Reading an antibody interface on an HMA domain, one step at a time

The surface this antibody covers runs along a helix and onto the neighbouring strands of an HMA domain-containing protein from the Microgenomates group. Every structure here is a model, and every gain or loss in binding is a computed estimate rather than a measurement.

Target: MIKKTYKIKGMHCSSCPMLIEGELEDIGVKSRANYQKQIVEVEIEDERVTDEDIRQAVKRAGYEVEI

Starting antibody Fv: VH: QVQLVQSGAEVKKPGSSVKVSCKASGGNFSESFIGWVRQAPGQGLEWVGSVLVVFDLTNYARKFQGRVTITADKSSNIAYMELTSLRFEDTAVYYCARSLDEEDDWGYQRGPGAMAVWGQGTTVTVSS VL: QSALTQPPSASGSPGQSVTISCTGTYNDIRSSDYVSWYQQHAGKVPKLMIFEVSKRPSGVPDRFSGSKSGNTASLTVSGLQAEDEADYYCSSFTLKTRLMVFGGGTKLTVL

Structure prediction before any mutation:
């Protein structure tokens, strides 16, 4: 299991975390997004999940990962 | 303190429609997740659908897809559930509920989808 | 179709502990931490007792506890009291779809 933190651009309200967390759940990634800190913390059990998979999930939710 | 107050009991004929209201007081309605749950007499809880109010983002349980419409009016703090083409088996108490709206000390949202506040229920009876 | 299976009934005597199980048909419980438990007394609205598997809302006594192992969640009620007699429902929430599935309910009797 791998734990990572990504900076997120564009969370504007307390409901934004649910959208991000939902897209990550859909690809098998447990996560907790933090609106105040503008981050998402993830737990990756399947090592085939890449940073690009995470970025695309966040983008599907309507947000961007900062690099 | 958050409260949800629902509209009164309804008696409807098969084939008609019902629209139940759920007025929220307290809290931030525009950032609410509102769910609708029904309970037929002597039966368990059944999820109908929801709205994430800020985004006007709805989803319906497959059983109700095509017959239910859930809406929210941010200006009045009222959520609505309309169920059409009513059948005898739609006889139930219909609840609105609001998910937990709490953050921990580190700013993480607690309990998405944990329905912490419940309306009093609206009895809908479908009878000919 | 997702479904959560609960025993239809459970019982215990005052002061005892009772555990109510909630097993997913698919990986509903294994793959999600958004498991809740609701208490419903006869003629009353449901009350949230446990959320996120094991967390208690403010005002819920610590004799109510939750856990999960594999695809089964459990609610344990210790130090049973007469007022614990109620129906108990588990639920699983899917973040992406924002859909909830309830278990069929367990009638808890305090003897």
């Amino acid at each position: 299991m791998i734990k990572k933190t990504y900076k997120i651009k564009g969370m504007h309200c307390s409901s934004c975390p649910m959208l991000i967390e939902g897209e990550l759940e859909d690809i098998g990634v447990k996560s907790r997004a933090n609106y105040q800190k503008q981050i998402v913390e993830v737990e990756i059990e399947d090592e085939r999940v890449t940073d690009e998979d995470i970025r695309q999930a966040v983008k599907r939710a309507g947000y961007e990962v900062e690099i | 303190q958050v409260q949800l107050v629902q509209s009164g009991a309804e008696v409807k004929k098969p084939g008609s429609s019902v629209k139940v209201s759920c007025k929220a007081s307290g809290g931030n309605f525009s950032e609410s997740f509102i769910g609708w749950v029904r309970q037929a007499p002597g039966q368990g809880l059944e999820w109908v659908g929801s709205v994430l109010v800020v985004f006007d983002l709805t989803n319906y349980a497959r059983k109700f897809q095509g017959r239910v419409t859930i809406t929210a009016d941010k200006s009045s703090n009222i959520a609505y559930m309309e169920l059409t083409s009513l059948r005898f088996e739609d006889t139930a108490v219909y609840y609105c509920a609001r998910s937990l709206d709490e953050e921990d000390d580190w700013g993480y949202q607690r309990g998405p989808g944990a329905m912490a506040v419940w309306g009093q229920g609206t009895t809908v009876t479908v009878s000919s | 179709q997702s479904a959560l299976t609960q025993p239809p009934s459970a019982s215990g005597s005052p002061g005892q502990s009772v555990t109510i199980s909630c097993t997913g048909t698919y990986n509903d419980i294994r793959s999600s931490d958004y498991v809740s438990w609701y208490q419903q007394h006869a003629g009353k609205v449901p009350k949230l007792m446990i959320f996120e598997v094991s967390k208690r809302p403010s005002g819920v006594p610590d004799r109510f506890s939750g856990s999960k192992s594999g695809n089964t969640a459990s609610l344990t009620v210790s130090g049973l009291q007469a007022e614990d007699e109620a129906d108990y429902y588990c639920s699983s929430f899917t973040l992406k779809t924002r859909l909830m599935v309830f278990g069929g309910g367990t009638k808890l009797t305090v003897l």

Numbering is sequential along each chain. Antibody residues are labelled heavy-chain or light-chain, and unlabelled residues belong to the target. Initially, the heavy chain covers C13, S14, S15, L19 and the strand from R32 to N34, while the light chain meets M18, E21 to E23, E25, D26 and K30. Each step modifies the incumbent, the best design so far.

Step 1 makes heavy-chain E31D/L52I/Y108K and light-chain Y34H. The original glutamate hydrogen-bonds to S14 and S15, the leucine touches S15, and the light-chain tyrosine grazes E21 and E25. Heavy-chain Y108 lies across R32, A33 and N34 and hydrogen-bonds to E41. Against the incumbent, this variant loses heavily on predicted affinity. The lysine leaves the strand for a salt bridge with E21, close to the like-charged R32, and the shorter aspartate loses its hydrogen bonds. Both changes plausibly contribute.

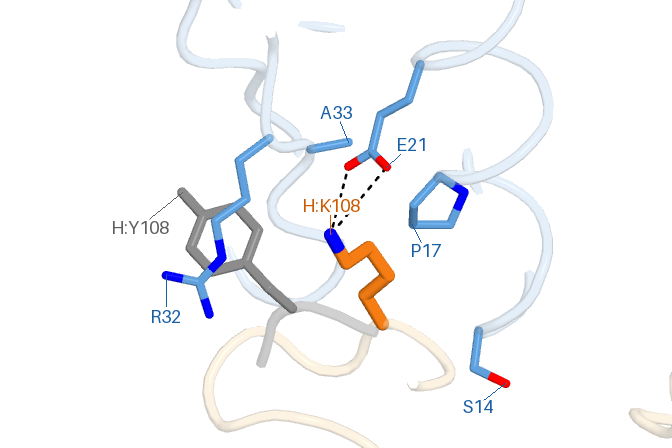
Heavy-chain Y108K near target P17, E21 and R32, with the old binder laid onto the new pose, the old side chain gray, the new one orange and target residues blue. In every panel, a dashed line is a polar contact in that particular model; the discussion ignores those that don't recur across predictions.

Step 2 makes heavy-chain V54H and light-chain S31N. The valine touches C13, while the serine has no lasting contact. The pair is expected to strengthen the complex. The histidine reaches both C13 and S15, and heavy-chain L52 shifts from S15 to M18. A larger, polar ring may suit this serine-rich spot, although the asparagine, still out of contact, could help indirectly. This variant becomes the incumbent.

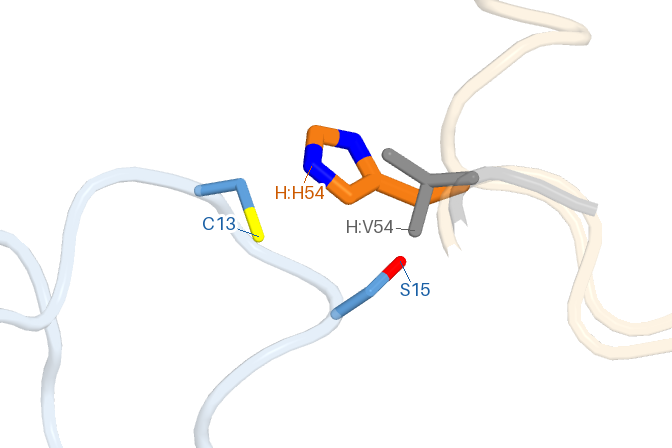
Heavy-chain V54H beside target C13 and S15.

Step 3 makes heavy-chain E31I/F33V and light-chain D33R/R98H. The glutamate hydrogen-bonds to S15, the phenylalanine and arginine rest against M18, and the aspartate pairs with K30. If these substitutions are made, the antibody is predicted to bind far worse. The model cannot place it reliably, so new contacts are unknown. Chemically, isoleucine cannot replace the glutamate's side-chain hydrogen bonds, and an arginine facing K30 would be repelled.

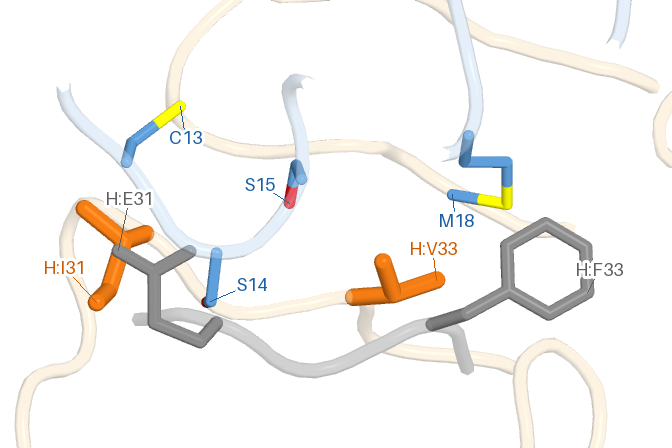
Heavy-chain E31I/F33V with target C13, S14, S15 and M18.

Step 4 makes heavy-chain F33L and light-chain T94S. The phenylalanine contacts M18, and the threonine brushes E25. Should both be made, modelled recognition of the target deteriorates. The leucine only skims M18 and the serine loses touch with E25. These small changes do not establish the cause, and the incumbent stays.

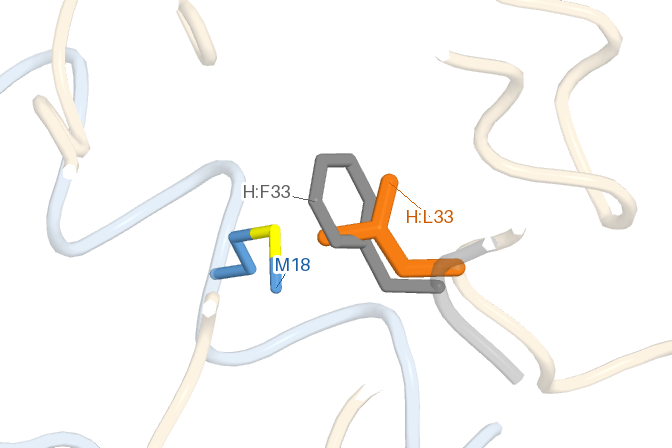
Heavy-chain F33L next to target M18.

Step 5 makes heavy-chain E31K/Y108W and light-chain D33L/L95I. The glutamate, tyrosine and aspartate bond to S15, E41 and K30 respectively, while the leucine lies against E21 and holds E25 through its backbone. Compared with the incumbent, this antibody shows a large loss of computed affinity. Tryptophan still covers the strand and adds I39, and isoleucine adds M18 and G22. However, the hydrogen bonds to E41 and E25 and the K30 salt bridge vanish, and the lysine holds S15 only by a backbone bond. Broader packing apparently cannot repay the lost polar interactions.

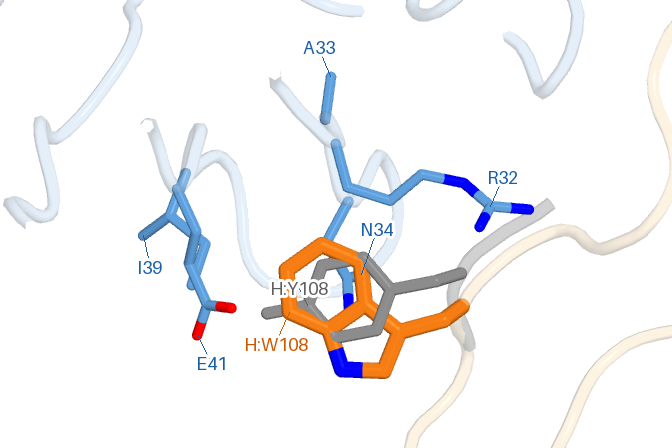
Heavy-chain Y108W with target R32, A33, N34, I39 and E41.

Step 6 makes heavy-chain G107N/P112L, where the glycine lightly touches N34 and the proline M18. The variant loses to the incumbent on predicted affinity. The leucine settles against M18, but the antibody shifts: heavy-chain Y108 leaves R32, A33 and N34, while heavy-chain W106 moves onto N34, I39 and E41. Glycine allows unusual backbone angles and proline restricts them, so replacing both probably reshapes the loop.

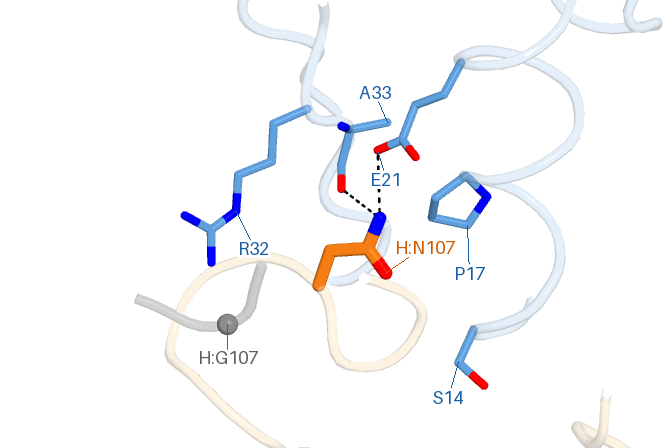
Heavy-chain G107N near target E21, R32 and A33, with the old binder laid onto the new pose.

Step 7 makes heavy-chain W106L/Y108S and light-chain L95H. The tryptophan's backbone bonds to N34, the tyrosine covers the strand, and the leucine meets E21 and E25. Together these substitutions are expected to weaken the complex greatly. Neither new heavy-chain residue keeps a stable contact, and the antibody sits differently. The histidine gains a hydrogen bond to E21, which seems poor compensation for losing both aromatic residues at the strand.

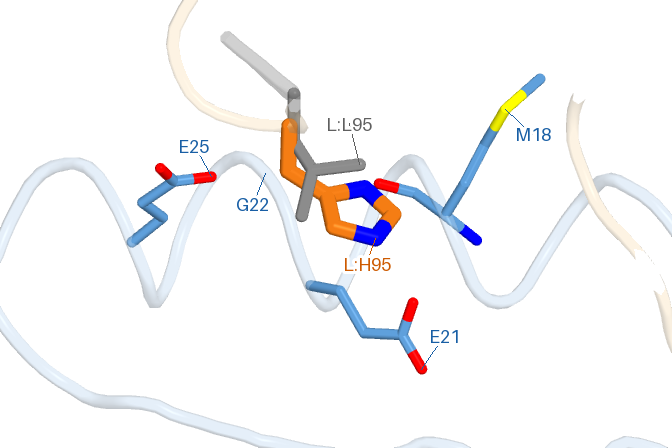
Light-chain L95H with target M18, E21, G22 and E25.

Step 8 makes heavy-chain L52K/G107H and light-chain D33N. The leucine leans on M18, the glycine grazes N34, and the aspartate pairs with K30. With these in place, the antibody is predicted to bind much worse. No dependable binding geometry emerges. Possible causes include a charge beside the greasy M18, a crowded loop and a neutralised partner for K30.

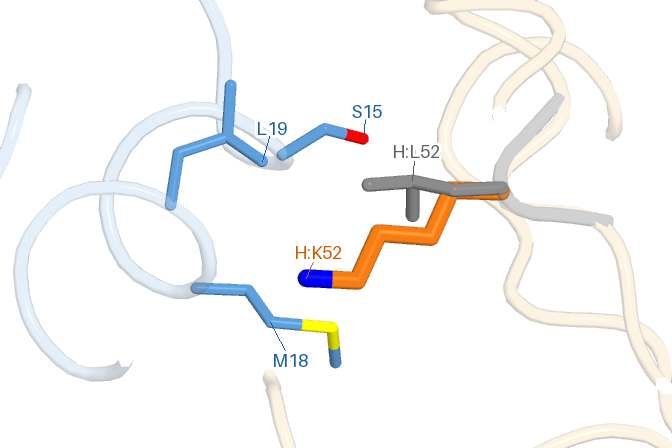
Heavy-chain L52K near target S15, M18 and L19, with the variant laid onto the earlier design's pose.

Step 9 makes heavy-chain E31S/F55V and light-chain L95K. The glutamate bonds to S15, the phenylalanine spans C13, S15, C16 and L19, and the leucine meets E21 and E25. Should these be made, recognition is expected to deteriorate. The valine merely brushes Y63, and the serine holds S15 only by a backbone bond. The lysine forms a salt bridge with E21, but light-chain bridges to K30 and E23 disappear. Valine is probably too small to cover the cysteine patch.

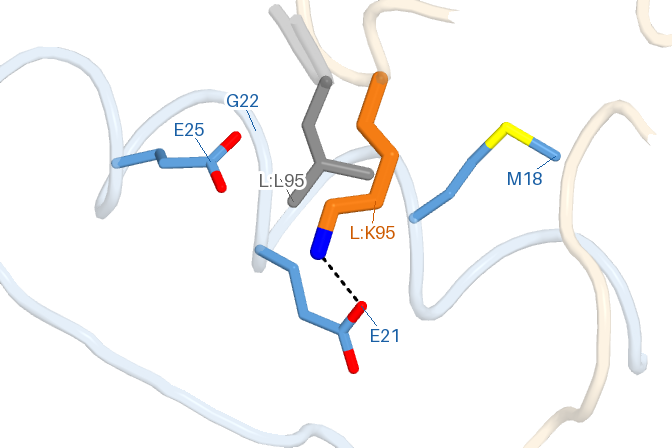
Light-chain L95K with target M18, E21, G22 and E25.

Step 10 makes heavy-chain F33L/S99P/D105E. Of the old residues, only the phenylalanine touches the target, at M18. Relative to the incumbent, this antibody shows a gain in predicted affinity. None of the new residues makes a lasting contact, and heavy-chain L52 lets go of M18, so contacts do not explain it. Proline might favour a useful loop shape. F33L also appears in the losing step 4, so a substitution cannot be judged from one combination. All three are carried forward.

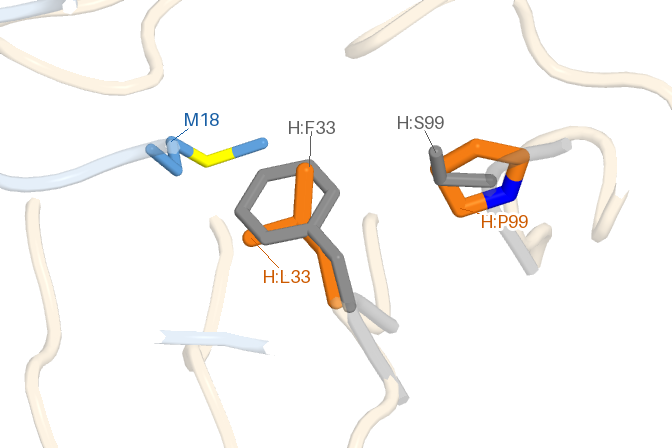
Heavy-chain F33L/S99P with target M18.

Step 11 makes heavy-chain E31M and light-chain Y34N/L95V. The glutamate hydrogen-bonds to S14 and S15, the tyrosine skims E25 and target S31, and the leucine meets E21 and E25. Against the incumbent, the variant loses on computed affinity. Valine keeps the backbone bond to E25 and adds M18 and G22, while asparagine grazes E25. Methionine touches C13 but holds S15 only by a backbone bond, making the missing carboxylate a likely cost.

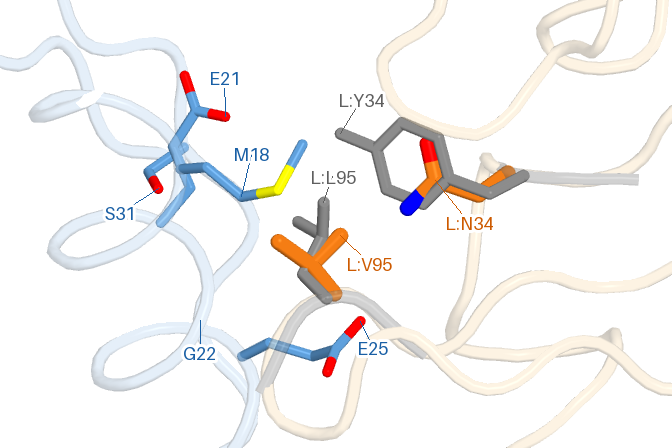
Light-chain L95V/Y34N with target M18, E21, G22, E25 and S31.

Step 12 makes heavy-chain Q109A and light-chain D33N/Y34P/R98H. The glutamine brushes S14, the aspartate pairs with K30, the tyrosine skims E25 and target S31, and the arginine lies against M18. This set is expected to weaken the complex sharply. Histidine retains M18, but alanine and proline make no stable contact, and asparagine gives up the K30 salt bridge. That loss may matter, as may proline's strain on the loop.

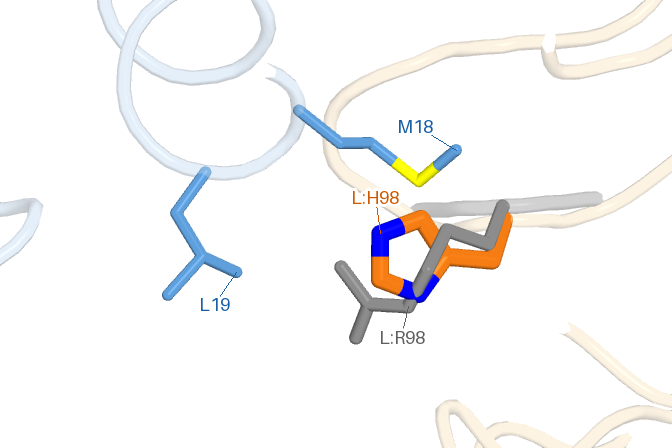
Light-chain R98H beside target M18 and L19.

Step 13 makes heavy-chain Q109R and light-chain Y34N/S54N/T94S. The glutamine grazes S14, the tyrosine E25 and target S31, and the threonine E25, while the serine is out of contact. If these are made, the antibody is predicted to bind better. The arginine hydrogen-bonds to the S14 backbone and the new serine to E25, while neither asparagine engages the target. Heavy-chain L33 and light-chain L95 also close onto M18. Turning glancing contacts into hydrogen bonds plausibly helps, though T94S forms no such bond in step 4. This variant becomes the incumbent.

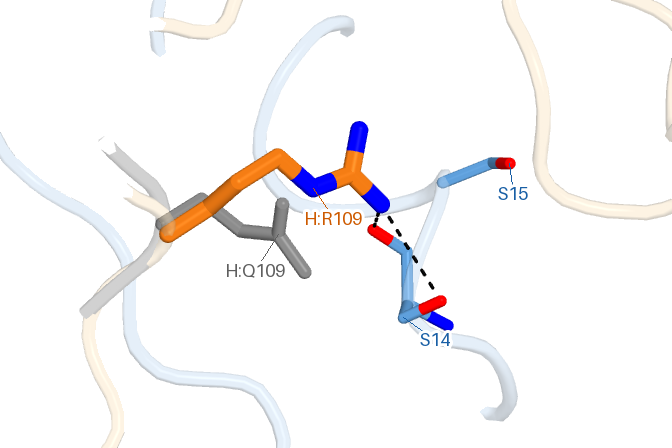
Heavy-chain Q109R beside target S14 and S15.

Step 14 makes heavy-chain L33P and light-chain F93T/S94K. The leucine and phenylalanine both contact M18, and the serine bonds to E25. With these substitutions, modelled recognition deteriorates. Proline keeps M18, but threonine loses it, and lysine only brushes E25 despite its opposite charge. Light-chain L95 also slips off M18 and E21. Thinner cover around the methionine and the lost hydrogen bond are plausible causes.

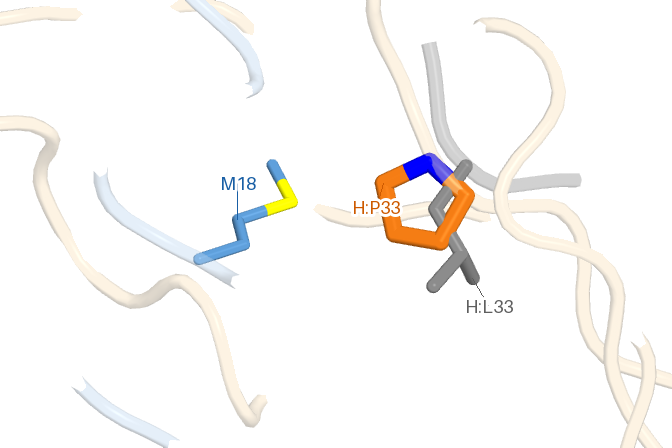
Heavy-chain L33P next to target M18.

Step 15 makes heavy-chain Y108D/R109S. The tyrosine covers the strand and bonds to E41, and the arginine holds the S14 backbone. Compared with the incumbent, this antibody shows a loss of predicted affinity. Neither replacement stays in contact, and the bonds from heavy-chain D104 to R32 and heavy-chain W106 to N34 disappear. Heavy-chain R110 finds E21 but sits near the like-charged R32. The two large side chains probably help anchor the whole loop.

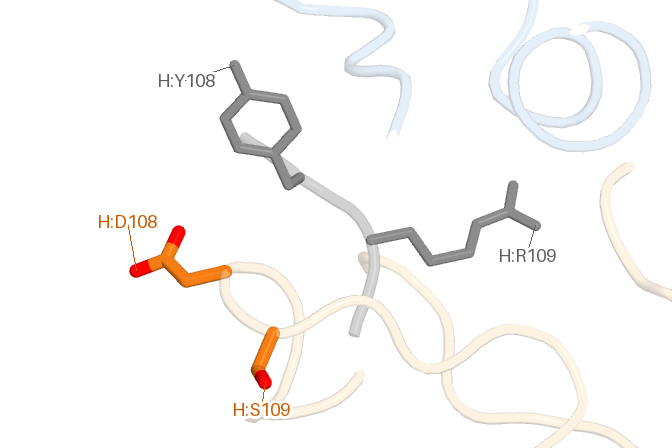
Heavy-chain Y108D/R109S, with the old binder laid onto the new pose and no target residue close enough to be drawn.

The best design overall is the incumbent from step 13, carrying heavy-chain F33L/V54H/S99P/D105E/Q109R and light-chain S31N/Y34N/S54N/T94S. It is predicted to bind far better than the starting antibody, with a confidently modelled interface.

Final antibody Fv: VH: QVQLVQSGAEVKKPGSSVKVSCKASGGNFSESLIGWVRQAPGQGLEWVGSVLVHFDLTNYARKFQGRVTITADKSSNIAYMELTSLRFEDTAVYYCARPLDEEDEWGYRRGPGAMAVWGQGTTVTVSS VL: QSALTQPPSASGSPGQSVTISCTGTYNDIRNSDNVSWYQQHAGKVPKLMIFEVNKRPSGVPDRFSGSKSGNTASLTVSGLQAEDEADYYCSSFSLKTRLMVFGGGTKLTVL

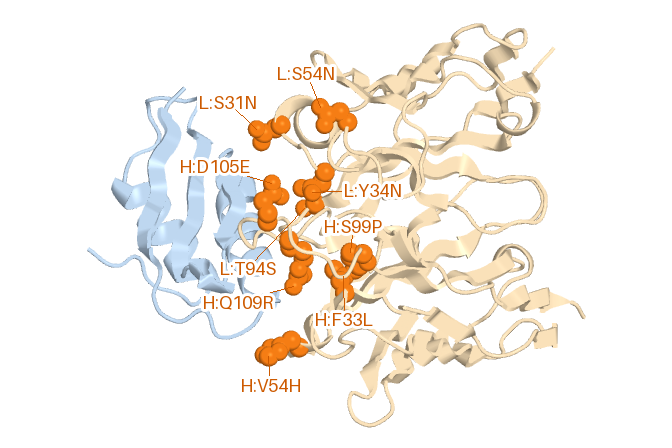
The final complex, with the target pale blue, the antibody pale orange and side chains that differ from the start as orange spheres.

Because substitutions arrive in groups, what the predictions favour is a pattern more than a set of isolated effects. Around H12 to S15, they favour side chains that can reach and hydrogen-bond: heavy-chain E31, H54 and R109. Beside them, the aromatic heavy-chain F55 covers C13, C16 and L19. M18 suits a largely nonpolar enclosure from heavy-chain L33 and L52 and light-chain F93 and L95. On the strands, heavy-chain Y108 supplies both a flat ring and a hydroxyl for E41, supported by heavy-chain D104 at R32 and the heavy-chain W106 backbone at N34. The acidic E23, E25 and D26 take light-chain K96 and the small hydroxyl of light-chain S94, while K30 calls for an acid such as light-chain D33.

The predictions disfavour combinations that remove heavy-chain E31 or light-chain D33, shrink the aromatics at heavy-chain 55, 106 or 108, or replace heavy-chain G107. They also discourage trading these established interactions for extra packing or a new salt bridge to E21.